# Nanobody design review: the OR486 interface

The target is OR486, a synthetic construct.

Target sequence: MPSEEEEKRRAKQVAKEKILEQNPSSKVQVRRVQKQGNTIRVELEITENGKKTNITVEVEKQGNTFTVKRITETVGSLEHHHHHH

Starting nanobody (VHH), numbered sequentially along the chain: QVKLEESGGGSVQAGGSLRLSCAASGHTSGILVRGWFRQVPGKEREGVARIIVRTGSIWYADSVRDRFTISQDNAKNTVYLQMNSLKLEDTAIYYCTLLANDIDDDDLTVEVWGQGTQVTVSS

Structure prediction before any mutation:
Amino acid sequence: MPSEEEEKRRAKQVAKEKILEQNPSSKVQVRRVQKQGNTIRVELEITENGKKTNITVEVEKQGNTFTVKRITETVGSLEHHHHHH
Amino acid sequence: QVKLEESGGGSVQAGGSLRLSCAASGHTSGILVRGWFRQVPGKEREGVARIIVRTGSIWYADSVRDRFTISQDNAKNTVYLQMNSLKLEDTAIYYCTLLANDIDDDDLTVEVWGQGTQVTVSS
Repeated sequence: MPSEEEEKRRAKQVAKEKILEQNPSSKVQVRRVQKQGNTIRVELEITENGKKTNITVEVEKQGNTFTVKRITETVGSLEHHHHHH
Repeated sequence: QVKLEESGGGSVQAGGSLRLSCAASGHTSGILVRGWFRQVPGKEREGVARIIVRTGSIWYADSVRDRFTISQDNAKNTVYLQMNSLKLEDTAIYYCTLLANDIDDDDLTVEVWGQGTQVTVSS
């Protein structure tokens, strides 16, 4: 059984990989990870050509499977929901 | 901390094939993505192909889809780009790249680029 730290590590990896799939020229950095039940929210900062964008990736844990369920782009203090899957 | 060594470039007639290789050495744990970019002098670099190391998920630029194939051999820490049906417009400097977690902090990532290898396609 994975610890909470291992679950967060797995969610970070899945989130980074998903974003890099969609943004092949970008770099990513993790800003925050929050777990709530089986949902792990990974906040990423994406950098491309010096421009930074904040994205929240919602990862759902089902057993040992970690799946991206939602990607939300944050613009200033507002969030925009982008459904993916 | 990760070093990339590219090989396999050169000159070929249109319609021919080349295979590029990129070996990674040093601290290779934590690699997330490996891939290839290319650059025509005077133009911006463009992505060619990328592979997510853990899942094998692959992306290709539209201009190379169905002609180029990226693959990986994780035992050798090496990625390959098989380039078939080469066209004049494929002439460029090809760079292998990777993105990896930082050794000490997997919240941070490090981007590494090879020195580049010339591919020249002639008629």

All structures and outcomes described here are computed predictions, and none has been measured in an experiment.

## CDR2 and CDR3 at the target's helix and strand

The first variant is I52N+R54Y, in CDR2. Binder Ile52 rests against Glu17 and Glu21 on the target's helix, and binder Arg54 lies along Glu17 and forms a salt bridge with it. In predicted binding, the advantage goes by a wide margin to the parent sequence, here the starting design. The variant cannot be placed reliably on the target. Losing both nonpolar surface and a charge pair is a plausible cause, though the effects cannot be separated.

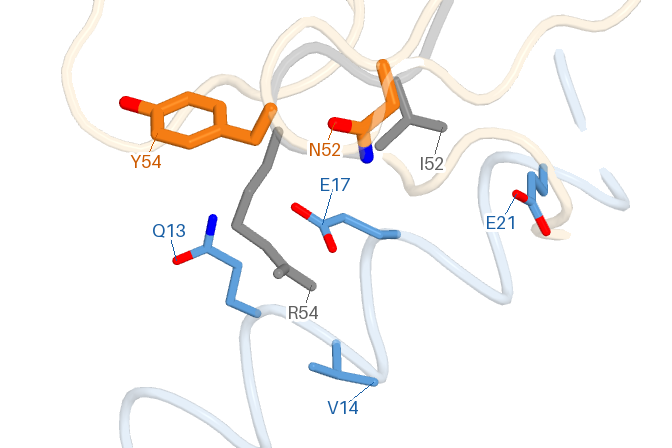
I52N+R54Y laid onto the parent's pose near target Glu17 and Glu21, with old side chains gray, new ones orange and target residues blue. Each close-up shows one of several predicted models, with close polar atoms joined by dashes; the text counts only contacts that most of the models share.

R54G+D107I removes the Arg54 side chain and replaces CDR3 Asp107, which pairs with target Lys12, touches target Val30 and shares a backbone hydrogen bond with it. Taken together, these substitutions appear to disfavor binding strongly in the model. No dependable bound structure emerges, perhaps because each loop gives up a salt bridge.

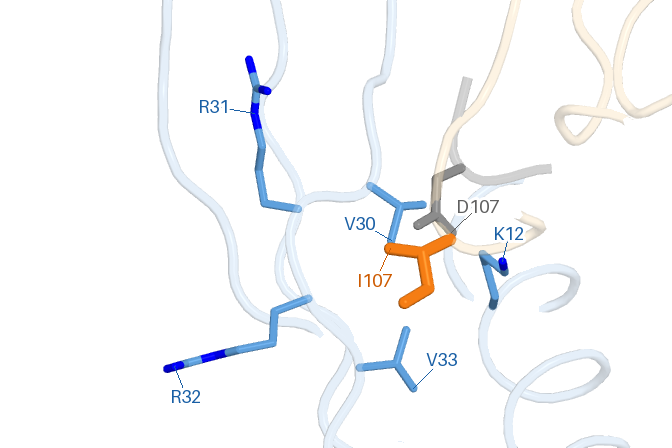
D107I beside target Lys12, Val30 and Arg31.

R54S+T109N changes the arginine at target Glu17 along with binder Thr109, which sits against target Val28 and hydrogen-bonds to its backbone. Versus the parent sequence, this variant is predicted to be much the weaker binder. Its placement is uncertain. Serine lacks arginine's reach and charge, and asparagine may suit the neighboring strand less well than a branched threonine.

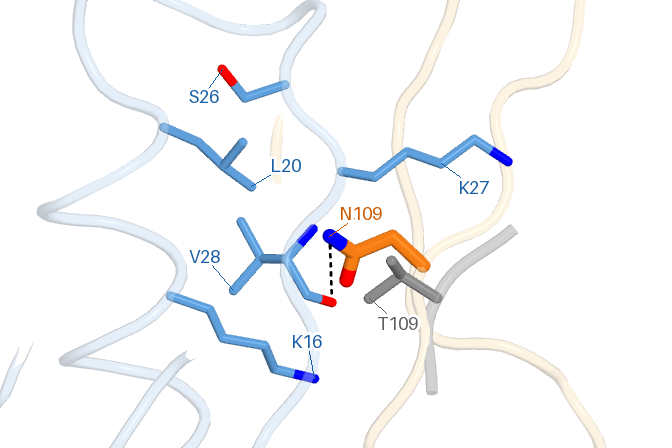
T109N near target Lys16, Leu20 and Val28.

R54S+E111R combines the same serine with a charge reversal at binder Glu111, which only grazes target Lys27. From what the model says, the pair likely diminishes binding severely. There are no trustworthy new contacts to inspect. Arginine could be repelled by Lys27, but losing the salt bridge to target Glu17 may be explanation enough.

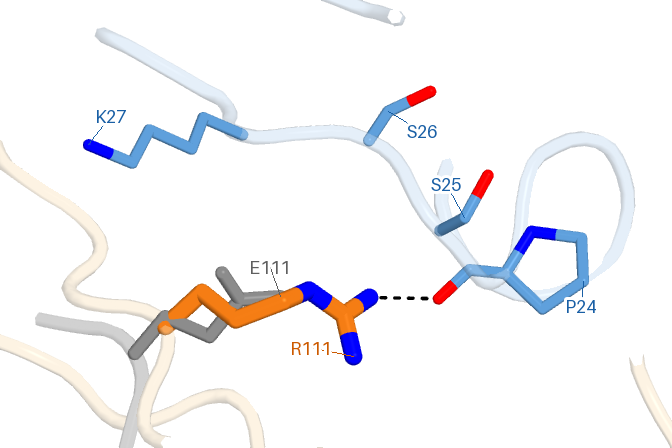
E111R beside the target segment from Pro24 to Lys27.

R54Y changes only the arginine paired with target Glu17. If this substitution were made, binding would be expected to be badly compromised. The model again finds no convincing complex, and here position 54 alone is responsible. Tyrosine offers bulk and a hydroxyl but no positive charge, which suggests that the charge pair matters. This loss could also account for much of the I52N+R54Y result.

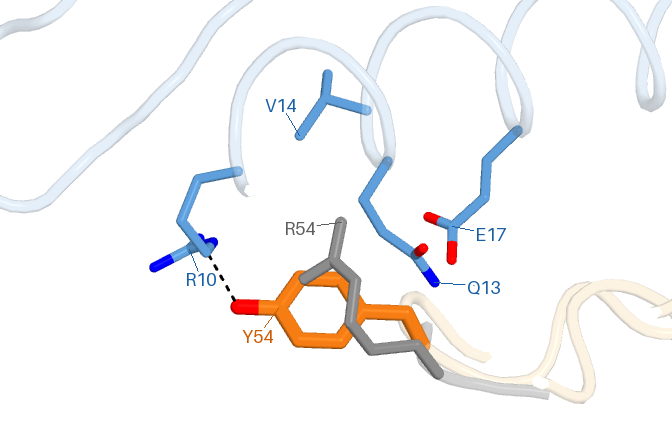
R54Y among target Arg10, Gln13, Val14 and Glu17.

R54S+L108E alters Arg54 together with binder Leu108, which leans on target Gln29. Edited this way, the nanobody is predicted to bind far less strongly. Its bound position is unresolved. The missing arginine is again a likely cause, so little can be inferred about glutamate at 108, and the parent sequence is still the starting design.

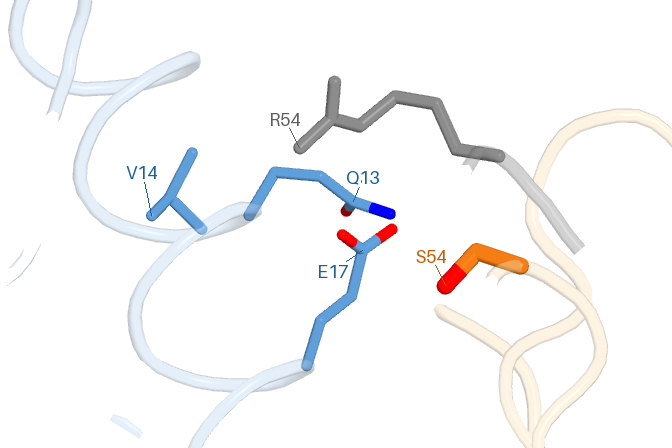
R54S facing target Gln13, Val14 and Glu17.

## Around target Leu20 and Pro24

L32R+V33L changes neighboring CDR1 residues that both touch target Leu20. Against the parent sequence, the variant is at a large predicted disadvantage. No reliable binding mode is found. Arginine brings charge to a nonpolar contact near target Lys16, and the larger leucine may crowd Leu20; either could be responsible.

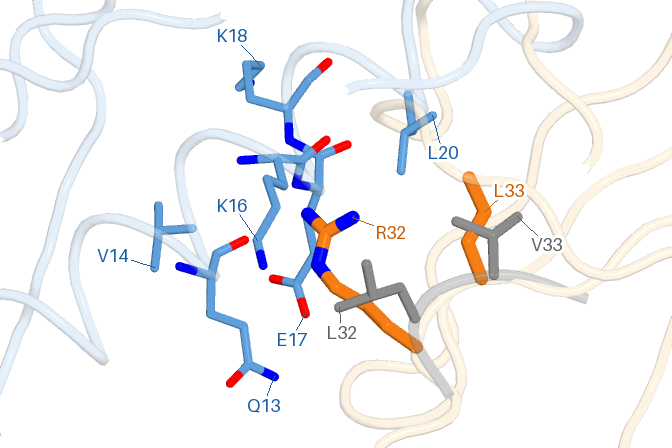
L32R+V33L laid onto the parent's pose near target Lys16, Glu17 and Leu20.

L32Q+I52Y replaces the binder's leucine at target Leu20 and its isoleucine at target Glu17 and Glu21. As a pair, these appear to weigh heavily against modelled binding. The new contacts cannot be read with confidence. Glutamine may weaken the hydrophobic contact, while tyrosine may be too large for the space against the helix.

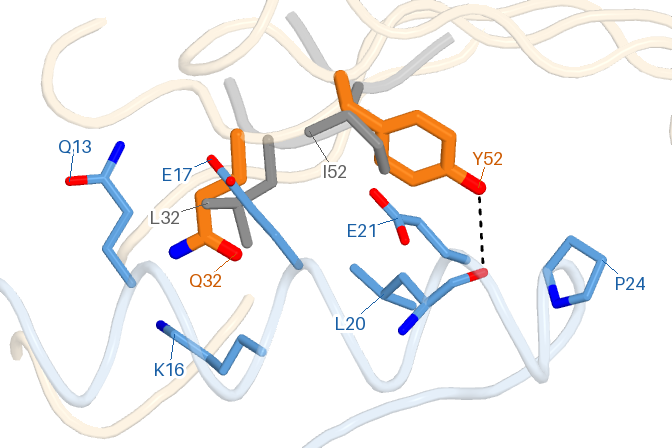
L32Q+I52Y with target Glu17, Leu20 and Glu21.

R50M+N101K affects binder Arg50, which lies against Pro24 in a target loop, and binder Asn101, which hydrogen-bonds to target Lys16. The prediction makes this a far weaker binder than the parent sequence, with no settled position on the target. Lysine at 101 would put a positive charge where Lys16 had a hydrogen-bond acceptor. That is a plausible penalty, but methionine's share is unknown.

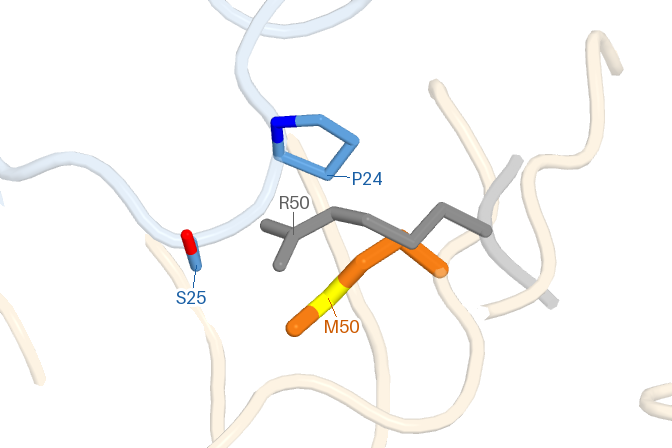
R50M next to target Pro24 and Ser25.

## CDR3 and its accompanying CDR2 positions

D107Y replaces the binder aspartate that forms a salt bridge with target Lys12 and meets target Val30 through both packing and a backbone hydrogen bond. From what the model says, D107Y likely enhances binding. Tyr107 gives up the salt bridge, keeps the backbone bond and spreads over target Lys12, Val30 and Arg31.

Elsewhere, binder Ile52 reaches target Leu20, binder Asp106 settles against Lys12, and binder Glu111 forms a salt bridge with target Lys27, while binder Ser57 loses its hydrogen bond to target Glu21. The ring probably benefits from covering valine and the nonpolar stems of lysine and arginine, with Asp106 still present to balance the charge of Lys12. D107Y is carried into the parent sequence.

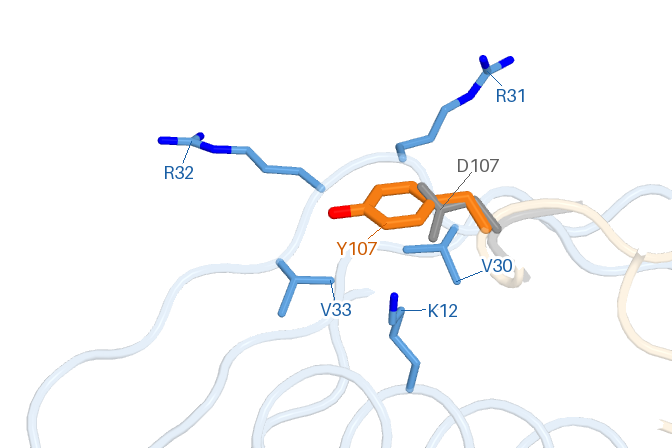
D107Y with target Lys12, Val30 and Arg31.

R50N+Y107I changes that tyrosine and the binder arginine beside target Pro24. If both substitutions were made, predicted binding would be severely compromised. The complex is too uncertain to show new contacts. Isoleucine may not span the surface that the ring covers, although asparagine at 50 could also contribute.

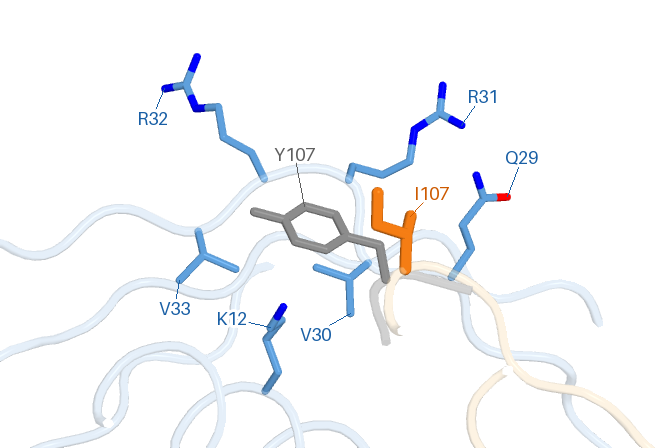
Y107I near target Lys12 and the strand from Gln29 to Val33.

R54S+L99I replaces the arginine paired with target Glu17 and reshapes binder Leu99, which touches target Leu20. With these substitutions, the nanobody is expected to bind much less strongly. This time the contacts are readable: Ser54 hydrogen-bonds to Glu17, and Ile99 still meets Leu20. Binder Ser57 regains its bond to target Glu21, while Tyr107 loses touch with target Arg31. A neutral hydrogen bond seems a poor replacement for arginine's packing and salt bridge, though L99I may carry its own cost.

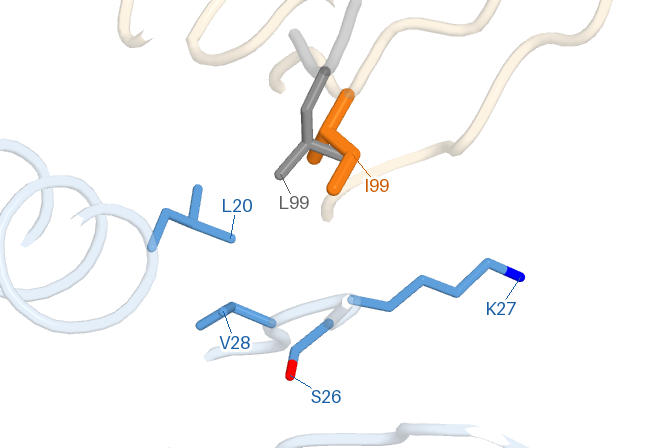
L99I beside target Leu20, Lys27 and Val28.

S57T+D106N alters binder Ser57, which rests on target Glu21, and binder Asp106, which packs and pairs with target Lys12 and has a backbone hydrogen bond to target Lys16. The computed advantage lies overwhelmingly with the parent sequence. The variant has no credible docked arrangement. With tyrosine at 107, neutralizing Asp106 may leave Lys12 without an acidic partner on this loop; threonine's added methyl could also crowd Glu21.

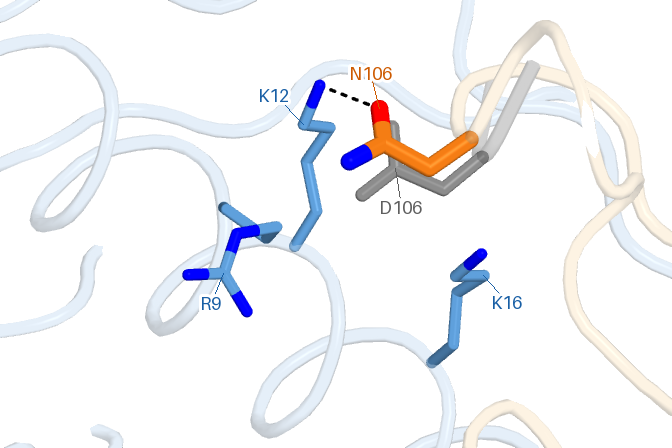
D106N among target Arg9, Lys12 and Lys16.

Y107D+L108E removes the ring covering target Lys12, Val30 and Arg31, and replaces the leucine on target Gln29. Together, these appear to disfavor predicted binding. Asp107 recovers its salt bridge to Lys12, keeps its Val30 contacts and adds a backbone hydrogen bond to Gln29, which Glu108 also touches. However, Asp106 stops packing against Lys12, and Glu111 loses its salt bridge to target Lys27. The result fits a preference for aromatic coverage at 107, without isolating the effect of Glu108.

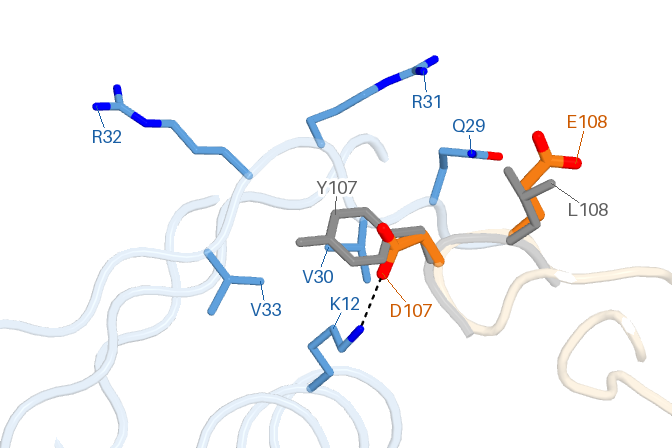
Y107D+L108E with target Lys12, Gln29, Val30 and Arg31.

## CDR2 beside target Glu21 and Pro24

W59F+L108I shrinks the binder's aromatic residue on target Pro24 and shifts the branch point of its leucine on target Gln29. Versus the parent sequence, the modelled variant is probably the stronger binder. Phe59 retains the Pro24 contact, while Ile108 only brushes Gln29. Binder Thr109 gains a backbone hydrogen bond to Gln29 and Ser57 bonds to target Glu21, although Glu111 loses its salt bridge to target Lys27. The smaller ring may fit proline better, or isoleucine may favor an extended CDR3 backbone. Both substitutions are carried forward, with the credit undivided.

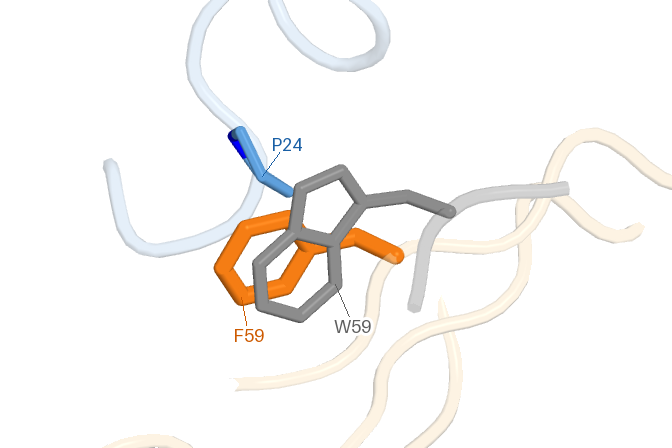
W59F against target Pro24.

S57E replaces the binder serine that now touches and hydrogen-bonds to target Glu21. According to the model, it likely diminishes binding sharply. No well-defined complex remains. The simplest inference is that a longer, negatively charged side chain is repelled by Glu21 or crowds it.

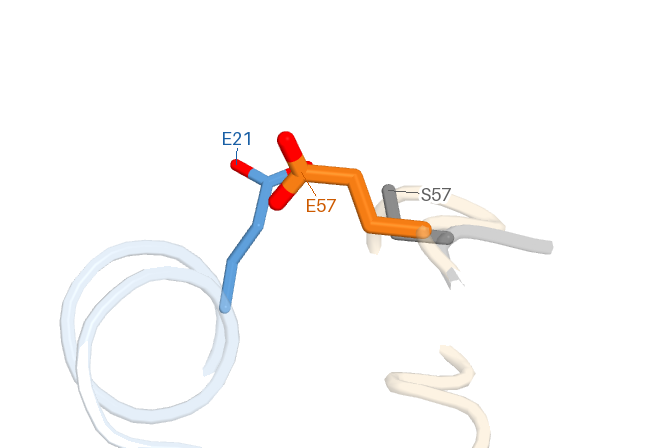
S57E laid onto the parent's pose beside target Glu21.

R50T+N101S shortens binder Arg50, which at this stage touches target Pro24 and hydrogen-bonds to its backbone, and binder Asn101, the partner of target Lys16. If these substitutions were made, predicted binding would be improved. Thr50 stays against Pro24 without the hydrogen bond, and Ser101 preserves the bond to Lys16.

Binder Leu32 now touches Lys16, Ile108 makes a backbone hydrogen bond to it, and framework Phe37 reaches Pro24. Binder Ser57, Leu99 and Tyr107 lose packing against target Glu21, Lys27 and Val33, respectively. Smaller side chains may let the surfaces settle together differently. Size at 50 is no guarantee, since the earlier methionine and asparagine variants, with different accompanying changes, fare poorly. Both substitutions join the parent sequence.

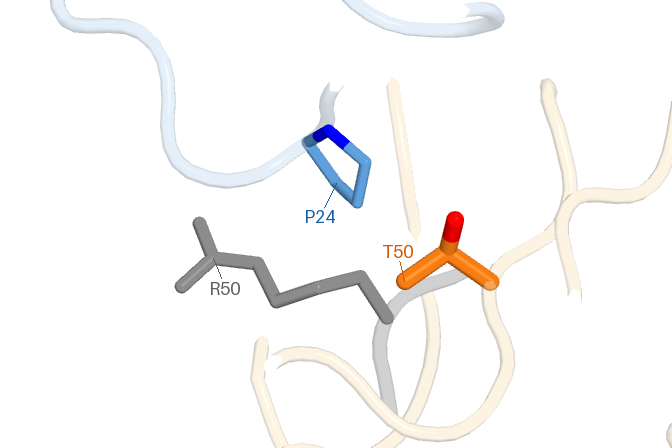
R50T beside target Pro24.

S57G+F59Y removes a serine side chain now only marginally in contact with target Glu21 and adds a hydroxyl to the ring on target Pro24. So edited, the nanobody is predicted to bind about as strongly as the parent sequence. Gly57 remains at the fringe of Glu21, and Tyr59 covers Pro24, so the tie probably reflects little change in contact. Neither substitution is kept.

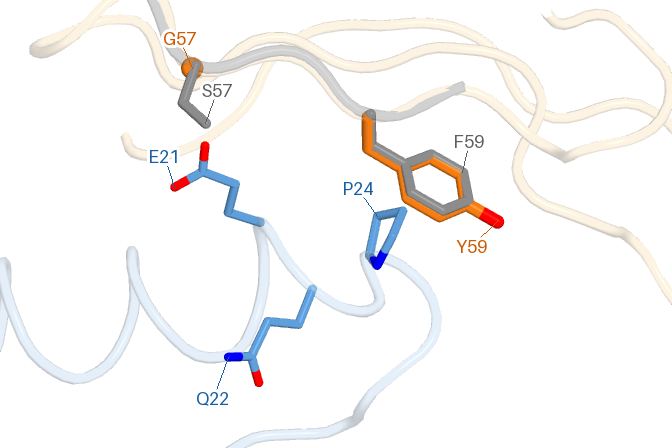
S57G+F59Y near target Glu21, Gln22 and Pro24.

## The whole interface

The best design carries R50T+W59F+N101S+D107Y+L108I. It is predicted to bind far better than the starting nanobody, and its interface is modelled with confidence.

Final sequence: QVKLEESGGGSVQAGGSLRLSCAASGHTSGILVRGWFRQVPGKEREGVATIIVRTGSIFYADSVRDRFTISQDNAKNTVYLQMNSLKLEDTAIYYCTLLASDIDDDYITVEVWGQGTQVTVSS

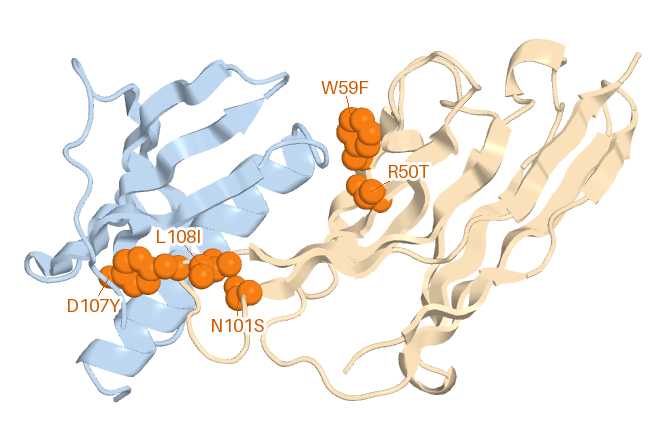
The final complex, with the target pale blue, the binder pale orange and side chains that differ from the start shown as orange spheres.

Along the target's helix, the predictions favor a long, positive side chain at binder position 54, where arginine pairs with target Glu17. Every variant lacking it fares far worse. They also favor keeping the binder's aliphatic residues: Val33 and Leu99 on target Leu20, Leu32 on target Gln13 and Lys16, and Ile52 on target Glu17 and Glu21. The evidence for these comes only from paired substitutions.

In CDR3, the favored arrangement has aromatic Tyr107 across target Lys12, Val30 and Arg31, acidic Asp106 at Lys12, and small, polar Ser101 at target Lys16, which also bonds to Thr109 and the backbone at Ile108. Binder Tyr107 and Thr109 hydrogen-bond to the target strand's backbone, and Glu111 pairs with target Lys27 in the final model. Around target Pro24, the preferred combination is compact Thr50 with aromatic rings at binder positions 37 and 59.

The predictions argue most directly against removing Arg54 or putting glutamate at 57, where a small neutral residue appears sufficient. More tentatively, they discourage positive charge at binder positions 32 and 101, a bulky ring at 52, isoleucine at 107 and loss of the acid at 106.